The starting design is a 63-residue minibinder against a UPF0489 family protein from Enterobacterales.

Target sequence: MNWLIPLNGKSPSGAYKVNFLVQDDKIYISDNHRVALWCWMQHLTQDCNIALFHIDRHYDTLPLTSNYIDEFPGVFNLQSLTDYLNLKININSQTTPLIRWDNYLSFFISDSTINSCIQCIYLATHKDGTFPKNPLVHNIKQVEPYELLADLEGTLSNHDRTIINIDLDYFWGCPR

Starting binder: MKKKRNVIILVNMSSPDGPDPDFSEEDVEAVLDLARALADMDKDSIISAYEDLKDEYLEFFRR

Computed backbone of the complex, before any changes:
């Protein structure tokens, strides 16, 4: 167990703030979902076959304009955690973090060096946000609450490598 | 049984438009223990760990 970012008092997470990140082997716990992409890429190589199971109130797949795509160094070119969190984009004379809680998954899905390795994506959400627009990954499924445990079980049984990506706010708004 | 554990898990505890409590280290470690159970991966363990994770999250708001 290793606190990559020690919890030293918590301020509101908002769009960018990461108050803590703890790691235990391939398991990460944090208070801002923007860290997820960096965490996954510590354990992935270009020759992998990947299933992604996303359990979240939101999709986290806000569409990327070409400016965002051009600024992104690539999933296999992410440096330190600090460098990742400090990636910036300048739009209309405003500089903001490039990778946020609402777009990190779009960078993963759209990356040309890994998208052919992504076998399937399961999105168990409350359908909040934007379903992936024109995805390069063809096997994307919306998972309804009554399907979730069966689909999770099947994903873990049928794939050698699985990313389980959980936002606990899935449990906050009751599924309809 | 073959190792089926090429599982990468991330759990996010705070919502940008919902609950964002002042979590303690103990709260984070409790979630980590449940994520470990989820990673240990036989069928019955997965279901149990998922339900325990749900129950732990709901308990954050009762204290």
């Amino acid at each position: 167990m290793n606190w990559l970012i020690p919890l030293n008092g918590k301020s509101p997470s908002g769009a960018y703030k990461v108050n803590f990140l703890v790691q235990d082997d391939k398991i990460y716990i944090s208070d801002n979902h923007r860290v997820a992409l960096w965490c996954w890429m510590q354990h992935l190589t270009q020759d992998c076959n990947i299933a992604l199971f996303h359990i979240d109130r939101h999709y986290d797949t806000l569409p990327l304009t070409s400016n965002y795509i051009d600024e992104f160094p690539g999933v296999f070119n992410l440096q330190s955690l600090t460098d990742y969190l400090n990636l910036k984009i300048n739009i209309n004379s405003q500089t903001t973090p490039l990778i946020r809680w609402d777009n990190y998954l779009s960078f993963f899905i759209s990356d040309s060096t890994i998208n052919s390795c992504i076998q399937c994506i399961y999105l168990a959400t409350h359908k909040d946000g934007t379903f992936p627009k024109n995805p390069l990954v063809h096997n994307i499924k919306q998972v309804e609450p009554y399907e979730l445990l069966a689909d999770l079980e099947g994903t873990l049984s049928n794939h050698d490598r699985t990313i389980i990506n959980i936002d606990l706010d899935y449990f906050w708004g009751c599924p309809r | 049984m073959k190792k089926k554990r090429n599982v990468i898990i991330l759990v996010n505890m705070s919502s940008p438009d919902g609950p964002d409590p002042d979590f303690s280290e103990e709260d984070v470690e409790a979630v980590l223990d449940l994520a470990r159970a989820l990673a240990d991966m036989d069928k019955d363990s997965i279901i149990s760990a998922y339900e325990d994770l749900k129950d732990e999250y709901l308990e954050f708001f009762r204290r």

Nothing here has been made or tested, so every structure and outcome is a prediction.

The binder slots a strand, residues 6 to 12, between two target strands, hydrogen-bonding to the backbone of Lys26, Tyr28 and Ser30 on one side and Thr162, Ile164, Ile166 and Leu168 on the other. A long loop follows. The binder's first helix then covers the target's Trp3, Ile27 and Ile29, and its second lies against the target's Leu149, Leu156 and Phe171. Every change below is made in the binder.

Does changing arginine 5 to leucine, asparagine 12 to glutamine and glutamate 25 to aspartate outperform the starting design? No, it is predicted to bind far worse. At the end of the binder's strand, Asn12 hydrogen-bonds to the target's Asn32, His33 and Asp167 and pairs with the backbone of Ile166 and Leu168. Gln12 merely rests against Asp167. Leu5 adds little, and Asp25 loses the target's Leu7. The longer amide probably fits poorly, though its effect isn't isolated.

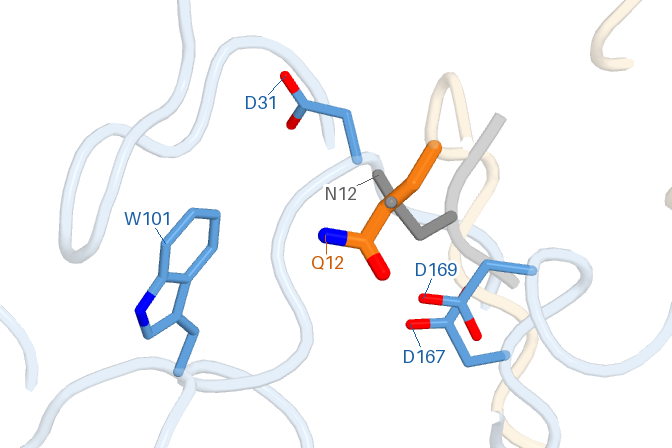
Asparagine 12 to glutamine near the target's Asp167 and Asp169, with the old binder laid onto the new pose, the old side chain gray, the new one orange and target residues blue. In every panel, a dashed line is a polar contact in that particular model; the text goes by what most predictions agree on, which may be fewer bonds.

Is it favorable to change proline 16 to glycine, aspartate 17 to glutamate and methionine 41 to isoleucine? It is predicted to be neutral. These loop positions give up their respective contacts with the target's Trp101, His58 and Leu156. Asp17 also sits near the target's Asp128 and Asp169, so relief from like charges may offset the losses. The starting design remains the running best.

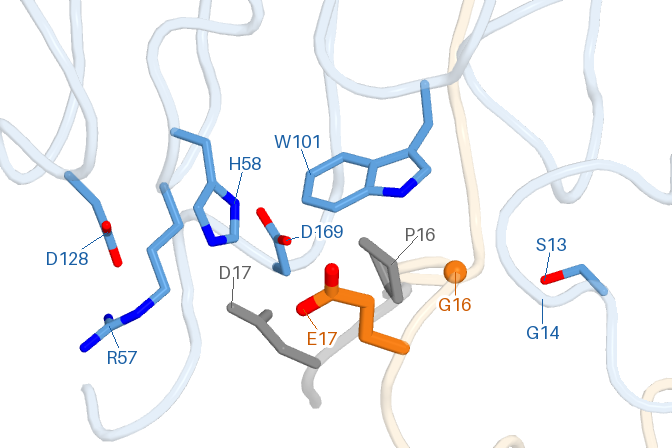
Aspartate 17 to glutamate and proline 16 to glycine, with the target's His58, Trp101, Asp128 and Asp169.

Tyrosine 50 to tryptophan, lysine 54 to arginine and tyrosine 57 to phenylalanine: keep or toss? Predicted binding is about the same, so the running best stays. In the second helix, Trp50 adds the target's Ile55 and Tyr170 to its neighbors, Arg54 still leans on Phe171, and Phe57 holds on to Leu168, Phe171 and Trp172. This hydrophobic patch seems to accept different aromatic rings without rewarding the extra reach.

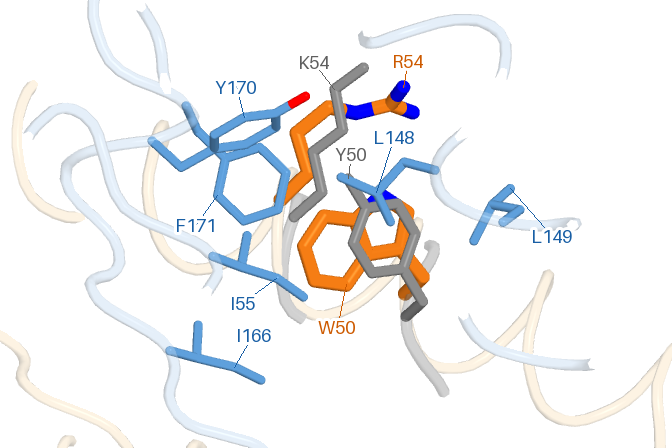
Tyrosine 50 to tryptophan and lysine 54 to arginine, with the target's Ile55, Leu148, Leu149, Tyr170 and Phe171.

What happens with aspartate 20 to valine, valine 28 to phenylalanine and lysine 54 to leucine? Predicted binding drops sharply. In the loop, Val20 cannot make Asp20's salt bridge to the target's Lys10 or its hydrogen bonds to Ser13. In the first helix, Phe28 trades the target's Phe20 for Met1, while in the second Leu54 keeps Phe171. Lost polar bonds and an oversized ring are both plausible causes.

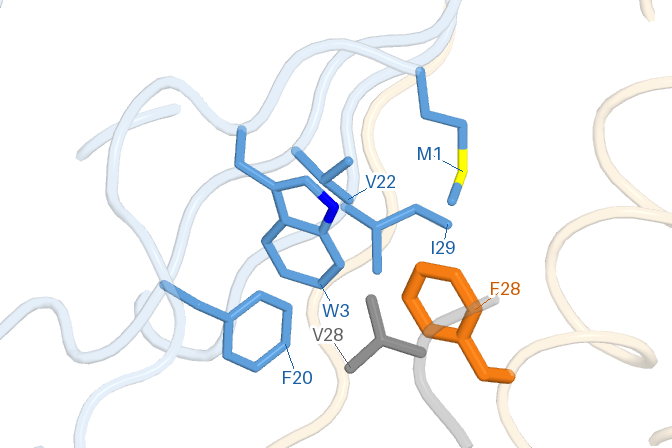
Valine 28 to phenylalanine, with the target's Met1, Trp3, Phe20 and Ile29.

Is affinity gained or lost with aspartate 17 to glutamine, leucine 32 to asparagine and arginine 36 to asparagine? The predicted loss is large, and the binder shifts position. From the first helix, Leu32 covers the target's Met1, Ile27 and Ile29, and Arg36 forms a salt bridge with Asp24. Neither asparagine holds a contact, nor does Gln17. An earlier variant tolerates losing Asp17's contacts, so the short polar residues in the helix are the likelier cause.

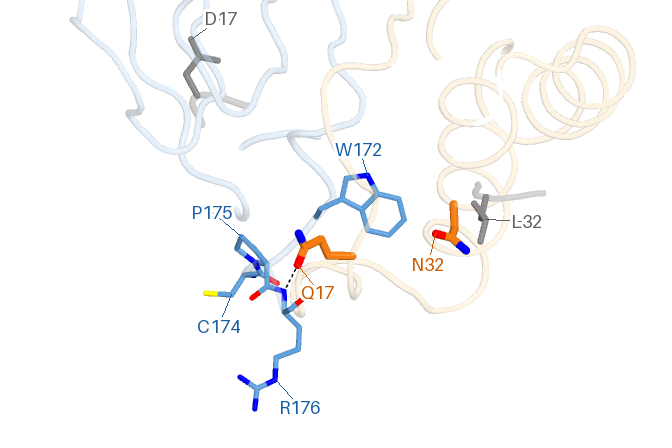
Leucine 32 to asparagine and aspartate 17 to glutamine, with the old binder laid onto the new pose and the target's Trp172, Cys174, Pro175 and Arg176 drawn.

Would valine 11 to isoleucine, aspartate 17 to glutamate and lysine 54 to valine beat the running best? No, predicted binding is weaker. In the strand, Ile11 keeps valine's contacts with the target's Ile29, Ile166 and Leu168. Glu17 only brushes the target's His58, and Val54 lets go of Phe171. Valine's branched side chain also suits helices poorly, which may contribute.

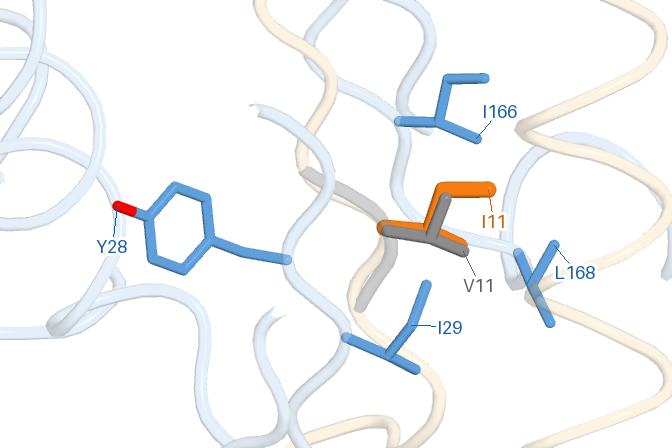
Valine 11 to isoleucine, with the target's Tyr28, Ile29, Ile166 and Leu168.

Are glutamate 29 to lysine, lysine 54 to proline and phenylalanine 60 to leucine favorable together? They are predicted to be unfavorable. Lys29 still touches the target's Met1 and Leu60 picks up Trp172, but Pro54 loses Phe171. Proline also lacks the backbone hydrogen that a helix needs for bonding, so it may disturb the second helix.

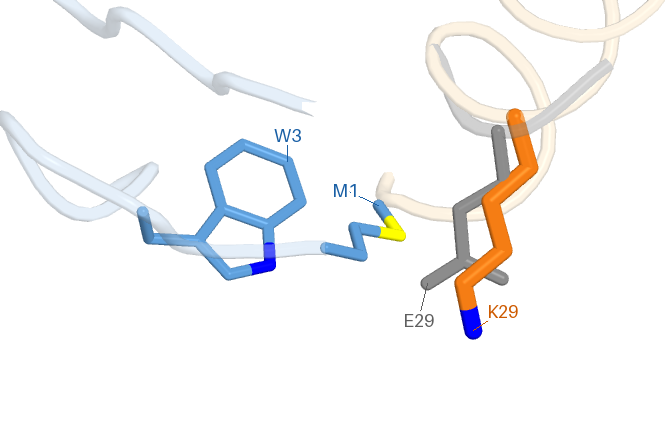
Glutamate 29 to lysine, with the target's Met1 and Trp3.

Is asparagine 6 to aspartate worth keeping on its own? Predicted binding is essentially unchanged, so it is set aside. At the start of the strand, Asp6 replaces a hydrogen bond to the target's Lys26 with salt bridges to Lys26 and Arg161, and adds a backbone bond to Asp160. The charges match, but the cost of pulling them away from water may cancel the benefit.

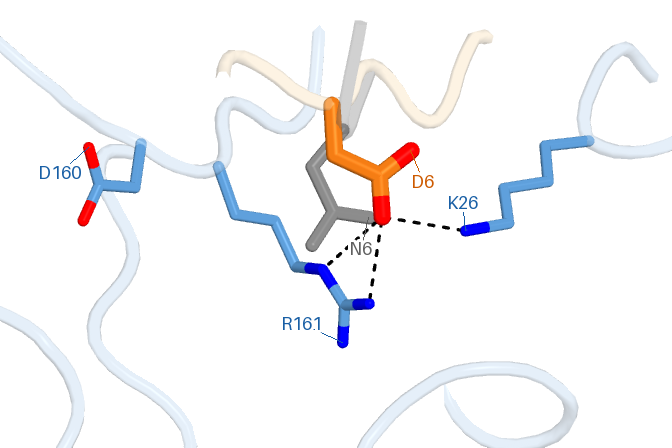
Asparagine 6 to aspartate, with the target's Lys26, Asp160 and Arg161.

What does serine 14 to glycine do to binding? It likely stays put, as does the running best. Just past the strand, Ser14 rests on the target's Asp31, whereas glycine only grazes that area. The serine side chain appears to contribute little.

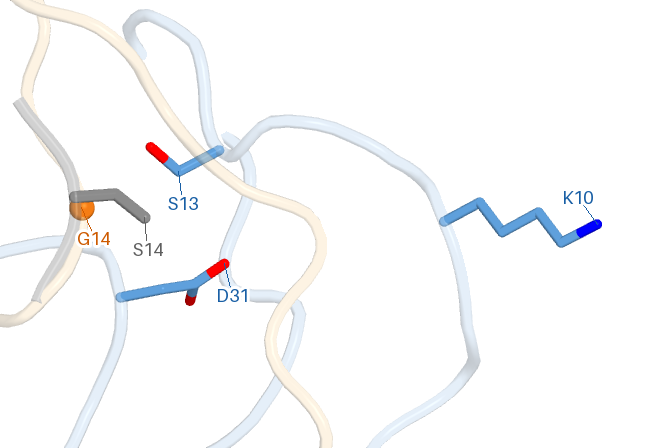
Serine 14 to glycine, with the target's Lys10, Ser13 and Asp31.

Does the binder gain or lose with asparagine 6 to aspartate, proline 21 to valine and glutamate 29 to aspartate? It gains predicted affinity, and this variant becomes the running best. Asp6 again bridges the target's Lys26 and Arg161. Val21 has no lasting contact, and Asp29 loosens its touch on the target's Met1. Nearby, the binder's Asp22 settles against the target's Lys10. Since Asp6 alone is neutral, the loop may be rearranging helpfully, but no single change can take the credit.

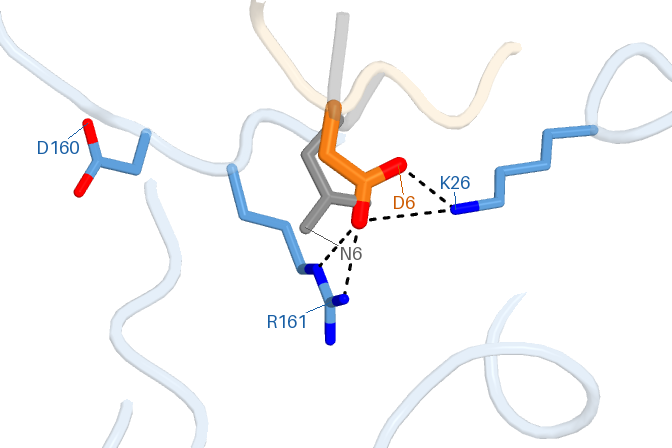
Asparagine 6 to aspartate in this variant, with the target's Lys26, Asp160 and Arg161.

Do leucine 10 to phenylalanine, lysine 43 to threonine and leucine 58 to tyrosine improve on the new running best? No, they underperform in the prediction. In the strand, Leu10 sits among the target's Tyr28, Val35, Ala36 and Cys39, and Phe10 reaches Ser30 and His33 as well, possibly crowding the pocket. In the second helix, Thr43 nearly loses the target's Glu153, and Tyr58 finds no steady partner.

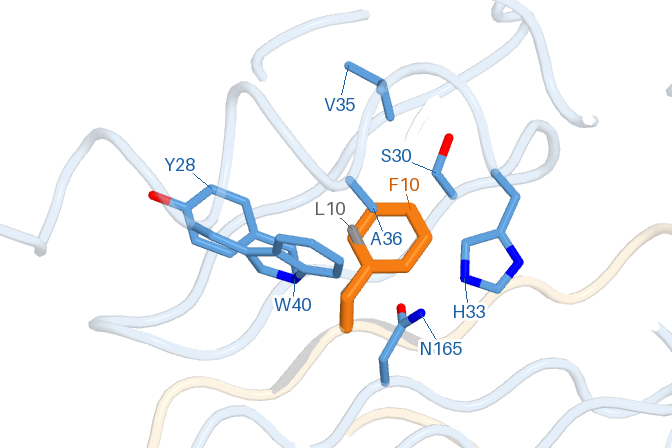
Leucine 10 to phenylalanine, with the target's Tyr28, Ser30, His33, Val35 and Ala36.

Is it favorable to combine leucine 10 to phenylalanine, methionine 13 to isoleucine and leucine 58 to tyrosine? No, predicted binding is much weaker. Phe10 makes the same contacts as before, and Tyr58 now hydrogen-bonds to the backbone of the target's Cys174. Ile13 keeps the target's Phe20 and Leu168 but loses Ile29, suggesting that methionine's flexible reach is useful.

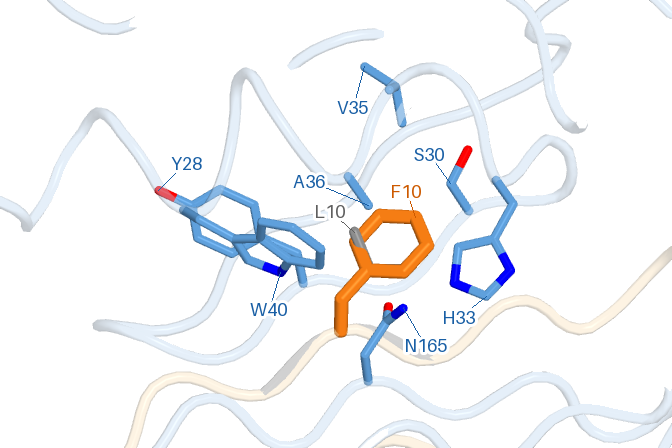
Leucine 10 to phenylalanine, with the target's Tyr28, His33, Ala36 and Trp40.

Leucine 10 to phenylalanine alone: keep or toss? Toss, because predicted binding worsens. The ring keeps all of leucine's partners and adds the target's Ser30 and His33, yet this change is enough to do harm. The pocket probably suits a smaller, nonaromatic side chain.

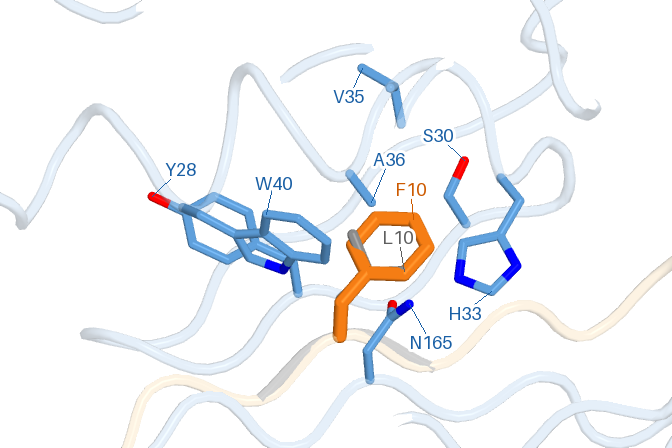
Leucine 10 to phenylalanine alone, with the target's Tyr28, Ser30, His33 and Val35.

What happens with leucine 10 to phenylalanine, valine 11 to isoleucine and lysine 43 to threonine? Binding is predicted to go down. Phe10 occupies the same pocket, Ile11 loses the target's Ile29, and Thr43 hydrogen-bonds to Glu153. The added changes do not rescue the phenylalanine, and their separate effects remain unclear.

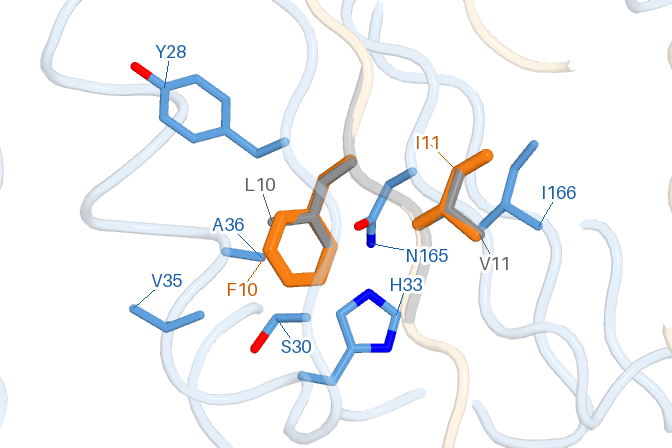
Leucine 10 to phenylalanine and valine 11 to isoleucine, with the target's Tyr28, His33, Ala36 and Ile166.

Does aspartate 22 to glutamate gain or lose affinity? It is predicted to gain, and it is carried forward. In the loop, Asp22 hydrogen-bonds to the backbone of the target's Lys10. Glu22 gives up that bond but lies against both Gly9 and Lys10. Its extra length may fit better while keeping a negative charge near the lysine, though the contacts don't fully explain the gain.

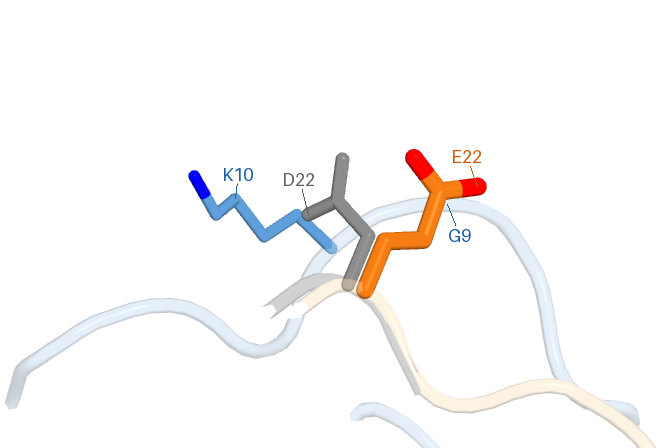
Aspartate 22 to glutamate, with the target's Gly9 and Lys10.

Does leucine 58 to tyrosine, by itself, outperform the running best? No, it is predicted to bind far worse. Leu58 only skims the target's Phe171, while Tyr58 hydrogen-bonds to the backbone of Cys174 and touches Arg176. The binder's Asp20 loses its salt bridge to the target's Lys10, but that also happens in a neutral variant. The contacts leave the size of the drop unexplained.

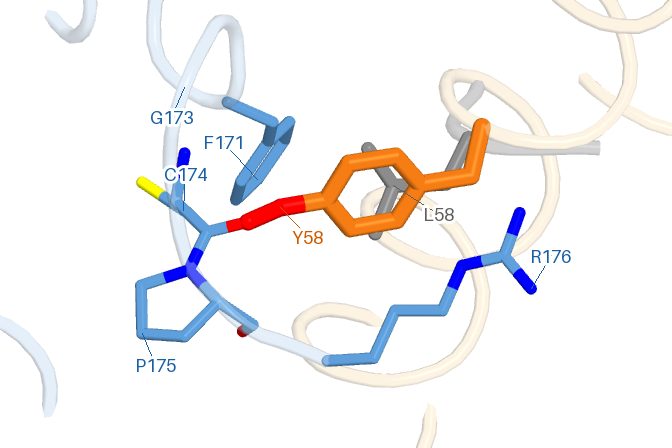
Leucine 58 to tyrosine, with the target's Phe171, Cys174, Pro175 and Arg176.

The best design overall carries asparagine 6 to aspartate, proline 21 to valine, aspartate 22 to glutamate and glutamate 29 to aspartate. It is predicted to bind better than the start, with a confidently modeled interface.

Final binder: MKKKRDVIILVNMSSPDGPDVEFSEEDVDAVLDLARALADMDKDSIISAYEDLKDEYLEFFRR

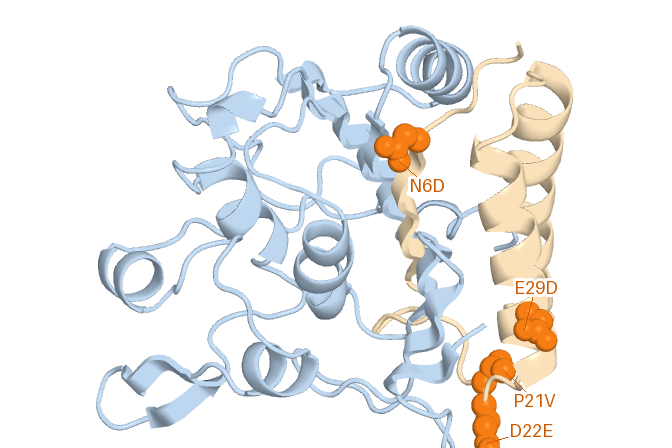
The final complex, with the target pale blue, the binder pale orange and side chains that differ from the start as orange spheres.

For this target, the predictions favor a binder strand paired along both edges, with aliphatic side chains at positions 7 to 11 and leucine in particular at 10. Asn12 and Met13 appear worth preserving, as do Val28, Leu32 and Arg36 in the first helix, although that evidence comes from combined changes. The second helix presents aromatic rings at 50 and 57, where similar rings are tolerated, and does best with a long side chain such as lysine or arginine at 54.

Around the edges, the favored design places acids near the target's basic residues: Asp20 and Glu22 by Lys10, and Asp6, neutral on its own, by Lys26 and Arg161. The predictions argue against phenylalanine at 10 and tyrosine at 58, even though both can add contacts, and less firmly against short polar residues at 32 and 36 or proline within the second helix.